The starting design was a 94-residue minibinder that laid a short strand along a sheet edge of its target, an IS200-like transposase protein from the FCB group, and rested its first helix in a neighbouring hydrophobic groove. All structures and outcomes here were computed, not measured in an assay.

Target: MPASFCHIAVHIIFSTKNRKTWLKKPLAEEMYAYLYGIIINLKGIPISIGGIEDHIHILCLAPKELSMVDFMVKLKANSSKWFREKTKLDFHWQDGYAAFSVSKSNIDDVKDYIEHQADHHHNITVEEEFNALLKKHWDPNKLREKQSV

Starting binder: GDLPEIEMGFSDDMDPLMVMLFALAFLMLAAEGVPIKEIRKMLNLTKKQYKKFLKMLKEQAKTSKFFKKMLKIIENYDPNDVEKARRKIIKLQQ

Predicted complex (target, then binder):
Amino acid sequence: MPASFCHIAVHIIFSTKNRKTWLKKPLAEEMYAYLYGIIINLKGIPISIGGIEDHIHILCLAPKELSMVDFMVKLKANSSKWFREKTKLDFHWQDGYAAFSVSKSNIDDVKDYIEHQADHHHNITVEEEFNALLKKHWDPNKLREKQSV
Amino acid sequence: GDLPEIEMGFSDDMDPLMVMLFALAFLMLAAEGVPIKEIRKMLNLTKKQYKKFLKMLKEQAKTSKFFKKMLKIIENYDPNDVEKARRKIIKLQQ
């Protein structure tokens, strides 16, 4: 069953095909701006967009009228077409994505994480990314709200 | 309880980043006590795709101690002993 992301902030991650390092400054920031515009046109609300040379992090409120699958298809297709047309390079996104819901109390932390990504051109190991993401989306010491009783 | 909302787009040829993201999603749900069959469904994986995911994770584990640790937690996950799973996930961060 597809998950509903209506009125929910989501942290979305996807990469360039084969992790090719296409997204160097200033082209990376042009891609972020273009993605920002696509999200608005699809009736989403972008909060922060960043990444490193081979992958993208997006924090946004997802469009109310689209499934996550449809949102991602449109986002990826339009941005890759724009990149190819702008650069004349054979750019593609890797198939696949991850999207994690983000609580209101965690929005600022995820936003800060993405903004630090946008400021860095360092290679981040998979383990370092795992640790950062786990910390942002799971806290073993945090009390969780109950849904009902 | 409270279950995290996660949406994953599976690919038959995932790179190490995507394999890690699927493993992370699995571990977050396992930390909440979700049974293995339900985790697969929540990650929108068919049984065939789940087997492919495990194969990709095993391949990464051949050359990465980190992926080997994640694989071990996933293979040994017992939904009747959630605290053991949570402790092992915390140790990944150390």

Binder residues 5 to 9 made backbone hydrogen bonds with target Tyr97, Ala99 and Ser101. The first helix faced target Phe100, Phe130 and Leu133, while the fourth and fifth helped cover the stretch from Val126 to Pro140. Below, mutated residues are the binder's and their contact partners are the target's.

The first design combined D15N, L24M and Q93A. Asp15 had hydrogen-bonded to Ser15 and leaned on Arg19, Leu24 had sat among Phe100, Phe130, Leu133 and Leu134, and Gln93 had touched Asn131 and Leu134. With these in place, the binder was predicted to bind better, and it became the parent (the best design so far). Asn15 and Met24 kept the same partners, while Ala93 only grazed the target. Flexible methionine may have fitted the pocket more comfortably, but no mutation could be credited individually.

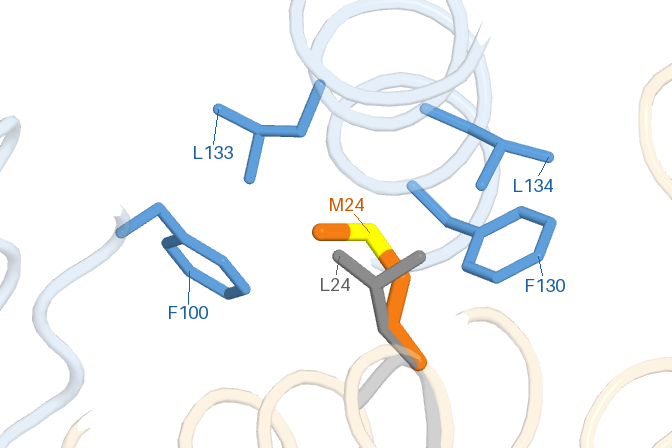
L24M among target Phe100, Phe130, Leu133 and Leu134, with the old side chain gray, the new one orange and target residues blue. Each close-up shows one of several predicted models, with close polar atoms joined by dashes; the discussion ignores those that don't recur across predictions.

Next came D13N, at a loop aspartate whose backbone hydrogen-bonded to Gln94. Against the parent, the predicted outcome was a wash, so it was not kept. Asn13 made the same bond, suggesting that the charge mattered little.

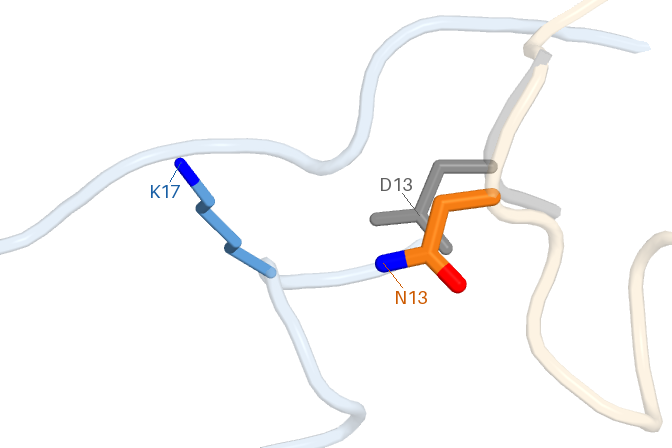
D13N beside target Lys17.

D13E, L27S and M70L changed that aspartate and two residues that had rested on Phe130. The set was predicted to strongly disfavor complex formation. The binder shifted and lost its hydrogen bonds to Ser101. Glu13 and Leu70 had no stable partners, and Ser27 lay against Trp138. Stripping hydrophobic cover from Phe130 was a plausible cause, though the longer side chain at 13 could have contributed.

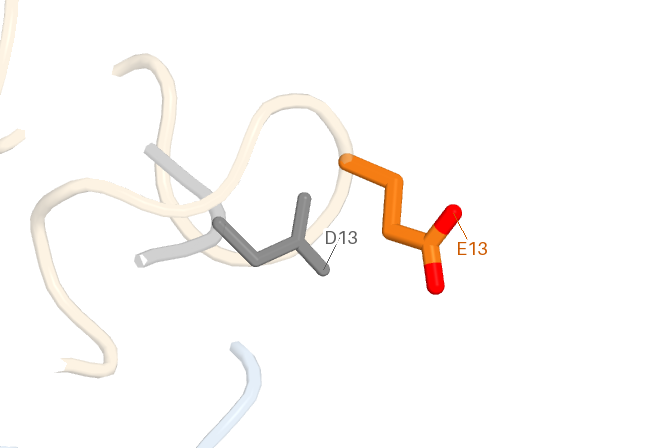
D13E, with the old binder laid onto the new pose and no target residue near enough to draw.

Another design carried E5H, S11N and N15R. Glu5 had paired with Ser101 through its backbone, Ser11 had touched Asp95, and Asn15 had contacted Ser15 and Arg19. These substitutions sharply reduced predicted affinity. His5 paired with Ala99 instead, Asn11 only brushed Gln94 and Asp95, and Arg15 found no lasting contact. The strand may have slipped, and arginine was probably a poor neighbour for the positively charged Arg19.

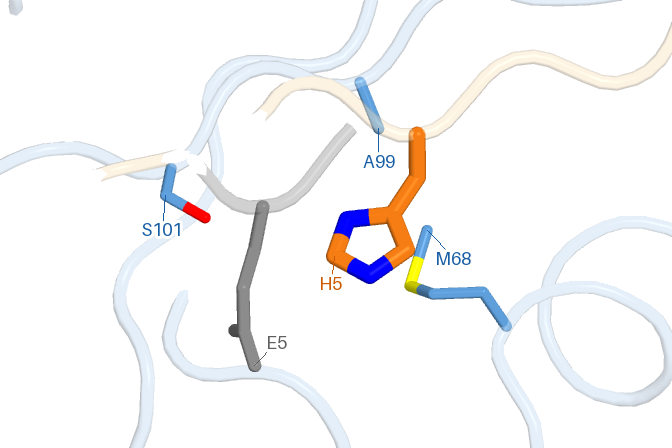
E5H near target Met68, Ala99 and Ser101, with the old binder laid onto the new pose.

M24R, E32A and F53L were tried together. Met24 had filled the hydrophobic pocket, Glu32 had just reached Trp138 and Leu143, and Phe53 had made no regular target contact. With these in place, modelled binding was far worse, and no reliable bound arrangement emerged. Burying arginine's charge where leucine and methionine had fitted was the obvious suspect, although F53L might also have disturbed the binder's fold.

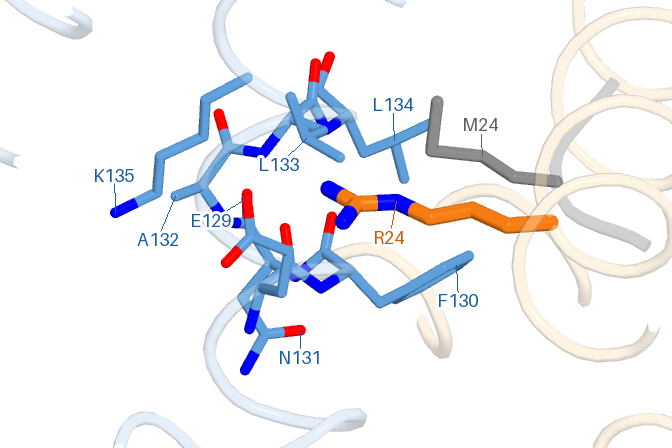
M24R near target Phe130, Leu133 and Leu134, with the variant laid onto the parent's pose.

M8I, L17N and M20I replaced side chains that had lain against Ala98 (Met8), Arg19 and His55 (Leu17), and Val126, Glu129 and Phe130 (Met20). The predicted outcome was a large loss relative to the parent. Ile8 still touched Ala98, but Asn17 traded its packing for a hydrogen bond to Asp54, and Ile20 no longer reached Glu129. One polar bond probably could not repay the lost packing, and β-branched isoleucine suits a helix less well than methionine.

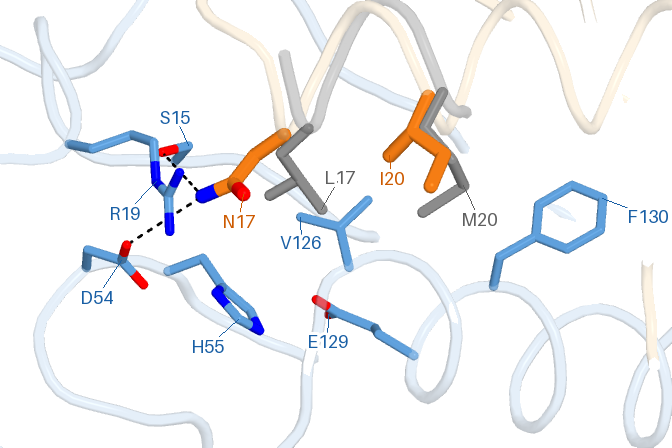
L17N and M20I near target Arg19, Asp54, His55, Val126, Glu129 and Phe130.

F67L altered a fourth-helix residue that had covered Val126. It was predicted to disfavor complex formation. Leu67 hardly reached the valine, and binder Leu27 came off Phe130. Leucine was apparently too small to replace the ring.

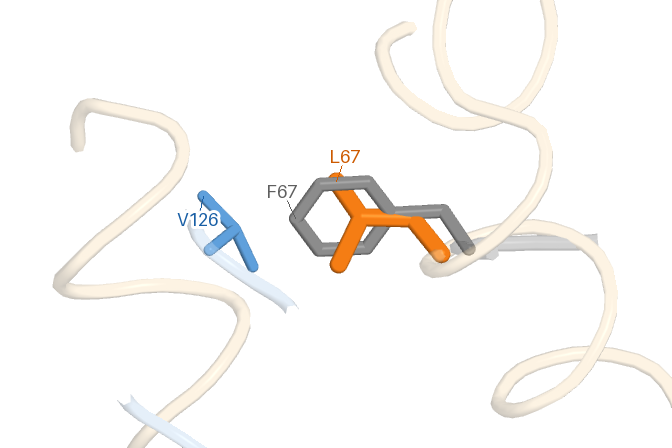
F67L beside target Val126.

Then came E5R, E7Q and L21F. Glu5 had paired with Ser101, Glu7 had paired with Ala99 while lying against Met68 and Tyr97, and Leu21 had nestled against Ile13 and Ala98. The substitutions greatly reduced predicted affinity. Both backbone pairings survived, Gln7 lost its packing with Tyr97, and Phe21 added Glu129 and Leu133. The contacts did not clearly explain the drop, though the larger ring may have crowded the groove.

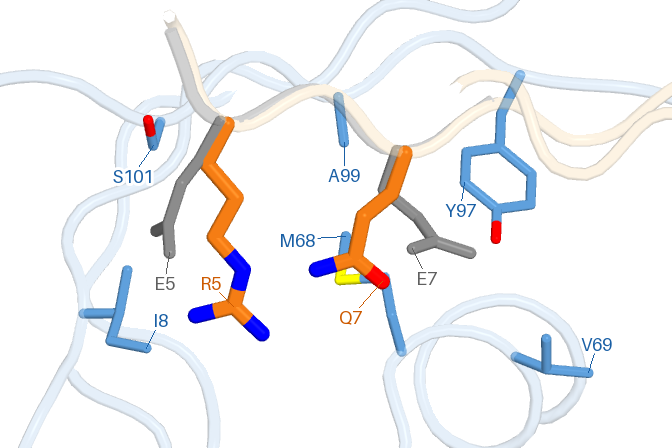
E7Q and E5R near target Met68, Tyr97, Ala99 and Ser101.

G1T, L17F and M20R changed the unengaged N-terminus, the leucine on Arg19 and His55, and the methionine spanning Val126, Glu129 and Phe130. With all three in place, the binder was expected to bind far worse. Thr1 stayed unengaged and Phe17 additionally reached Ile13. Arg20 kept Val126 and formed a salt bridge with Glu129, but left Phe130. The ion pair may have been a poor exchange for hydrophobic packing, or Phe17 may have been too bulky.

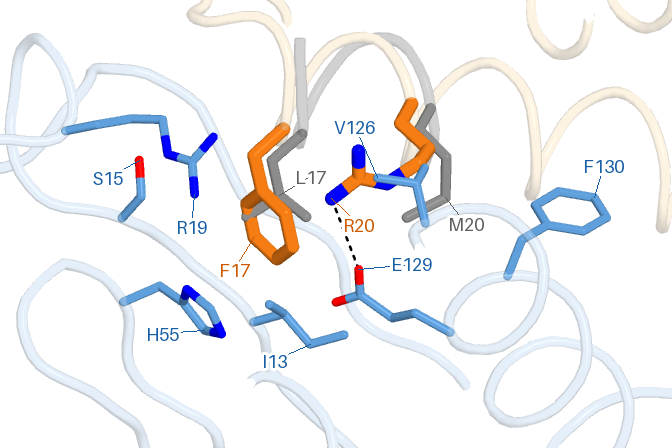
L17F and M20R near target Ile13, Arg19, His55, Val126, Glu129 and Phe130.

M8K changed only the strand residue lying on Ala98. Compared with the parent, the predicted result was a large loss. Lys8 held no consistent contact and the binder moved, giving up the Ser101 hydrogen bonds and the packing of its Ile6 on target Phe100. A charge presumably could not settle on this nonpolar spot, which unseated the strand.

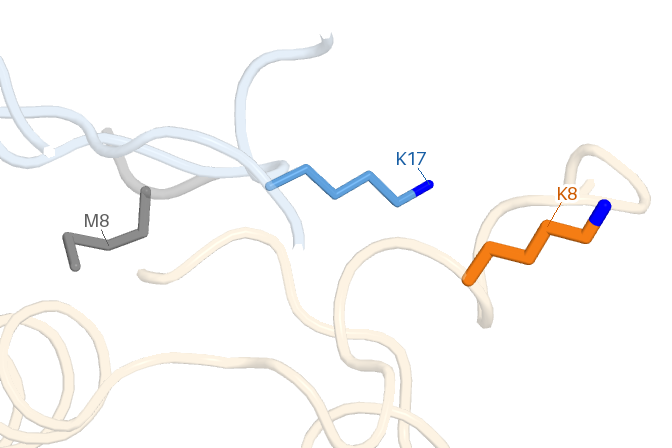
M8K near target Lys17, with the old binder laid onto the new pose.

E7I, M28W and A31L followed. Glu7 had lain on Met68 and Tyr97, Met28 on Phe100, Leu134 and His137, and Ala31 on Trp138. Together they were predicted to disfavor complex formation. Ile7 and Leu31 kept those partners, while Trp28 exchanged Leu134 for Trp138. Binder Leu27 lost Phe130 and binder Ile90 lost Trp138, so the added bulk may have wedged the helices away.

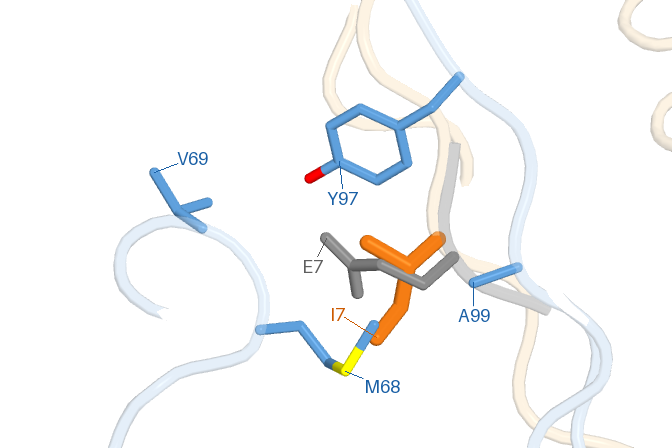
E7I near target Met68, Val69, Tyr97 and Ala99.

M28L changed that same methionine alone. The substitution was roughly neutral for predicted affinity and was not carried forward. Leu28 kept Phe100 and His137 and swapped Leu134 for Trp138, while binder Ile89 picked up Leu134. Either medium-sized hydrophobic side chain seemed to serve.

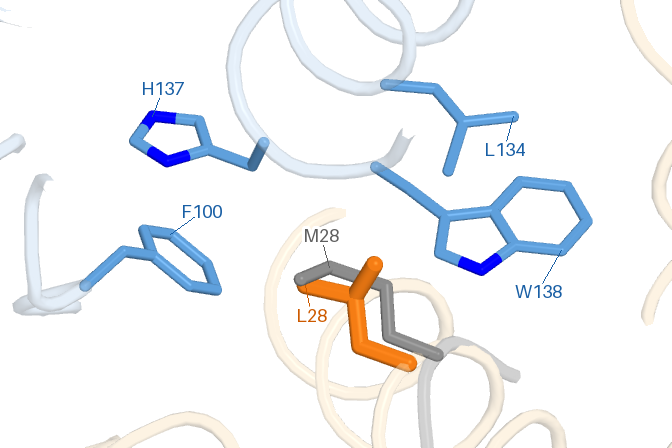
M28L among target Phe100, Leu134, His137 and Trp138.

M28Q, I89G and Q94K changed Met28 again, along with Ile89, which had rested on Trp138, and the binder's unengaged C-terminal glutamine. With these in place, predicted binding was far worse, and the complex could not be modelled with confidence. A polar amide in a greasy site could have been responsible, as could a glycine that removed packing and loosened the fifth helix.

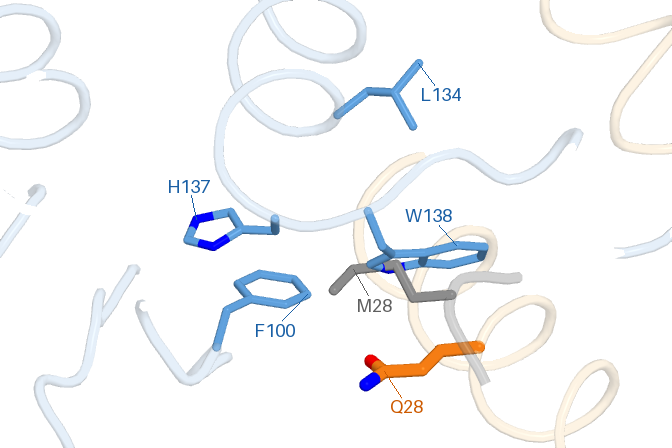
M28Q with target Phe100, Leu134, His137 and Trp138.

F66Q replaced a ring that had lain against Glu127 and Phe130. The computed outcome against the parent was a loss. Gln66 retained only Glu127, which pointed to the aromatic contact with Phe130 as the useful one.

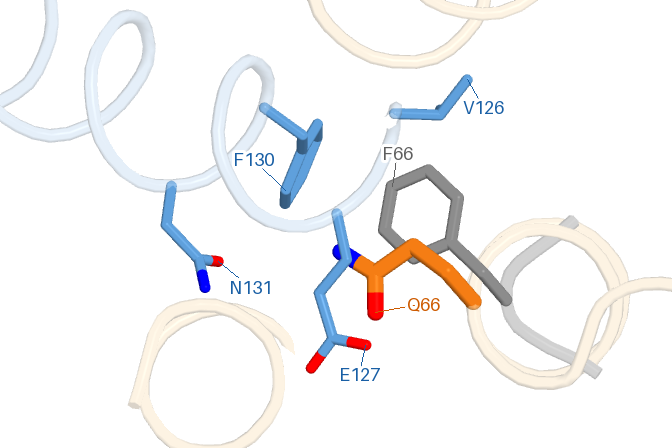
F66Q near target Val126, Glu127, Phe130 and Asn131.

E7Y changed the strand glutamate that had lain on Met68 and Tyr97 and paired with Ala99. It was predicted to favor complex formation, and this design became the parent. Tyr7 kept the backbone pairing and packed against Met68 and Ala99, though no longer Tyr97. Binder Pro4 settled onto Phe100 and Ser101, and binder Asp13 gained a hydrogen bond to Gln94. The broad ring may have covered this patch better and steadied the strand. Glutamine and isoleucine had been tried here only alongside other mutations, so their own effects remained unknown.

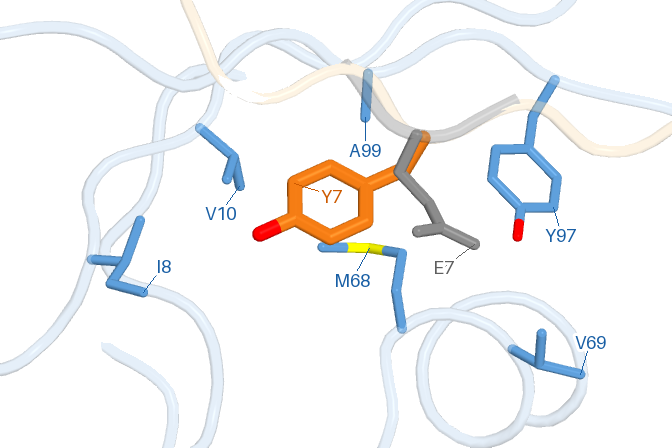
E7Y near target Ile8, Val10, Met68, Tyr97 and Ala99.

That design, carrying E7Y, D15N, L24M and Q93A, was the best overall. It had a confidently modelled interface and was predicted to bind far better than the start.

Final binder: GDLPEIYMGFSDDMNPLMVMLFAMAFLMLAAEGVPIKEIRKMLNLTKKQYKKFLKMLKEQAKTSKFFKKMLKIIENYDPNDVEKARRKIIKLAQ

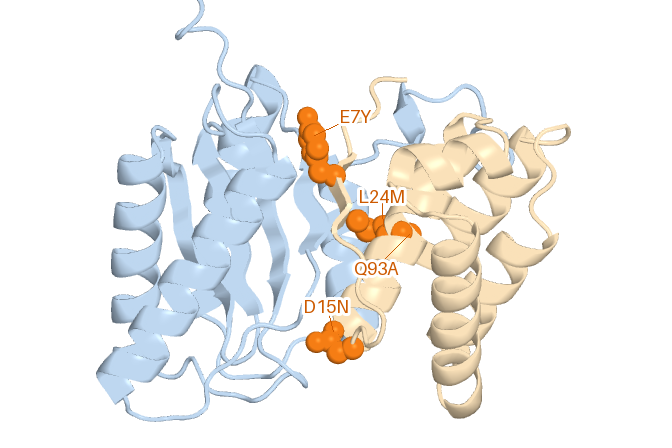
The whole final complex, with the target pale blue, the binder pale orange and side chains that differ from the start as orange spheres.

For this target, the predictions favored a binder strand paired with target Tyr97, Ala99 and Ser101, carrying tyrosine at 7 and a nonpolar methionine at 8. In the first helix, they favored medium-sized hydrophobic side chains in the groove: leucine at 17, 21 and 27, methionine at 20 and 24, and methionine or leucine at 28. Binder Phe66 and Phe67 were worth keeping over target Phe130 and Val126, while position 13 accepted aspartate or asparagine.

The clearest things to avoid were lysine at 8 and swapping either ring at 66 or 67 for something smaller. Evidence from combined mutations also argued, less directly, against arginine at 15, 20 or 24, polar residues in the groove, and extra bulk at 17, 21, 28 or 31. New salt bridges or hydrogen bonds did not rescue the predicted binding of designs that gave up hydrophobic packing.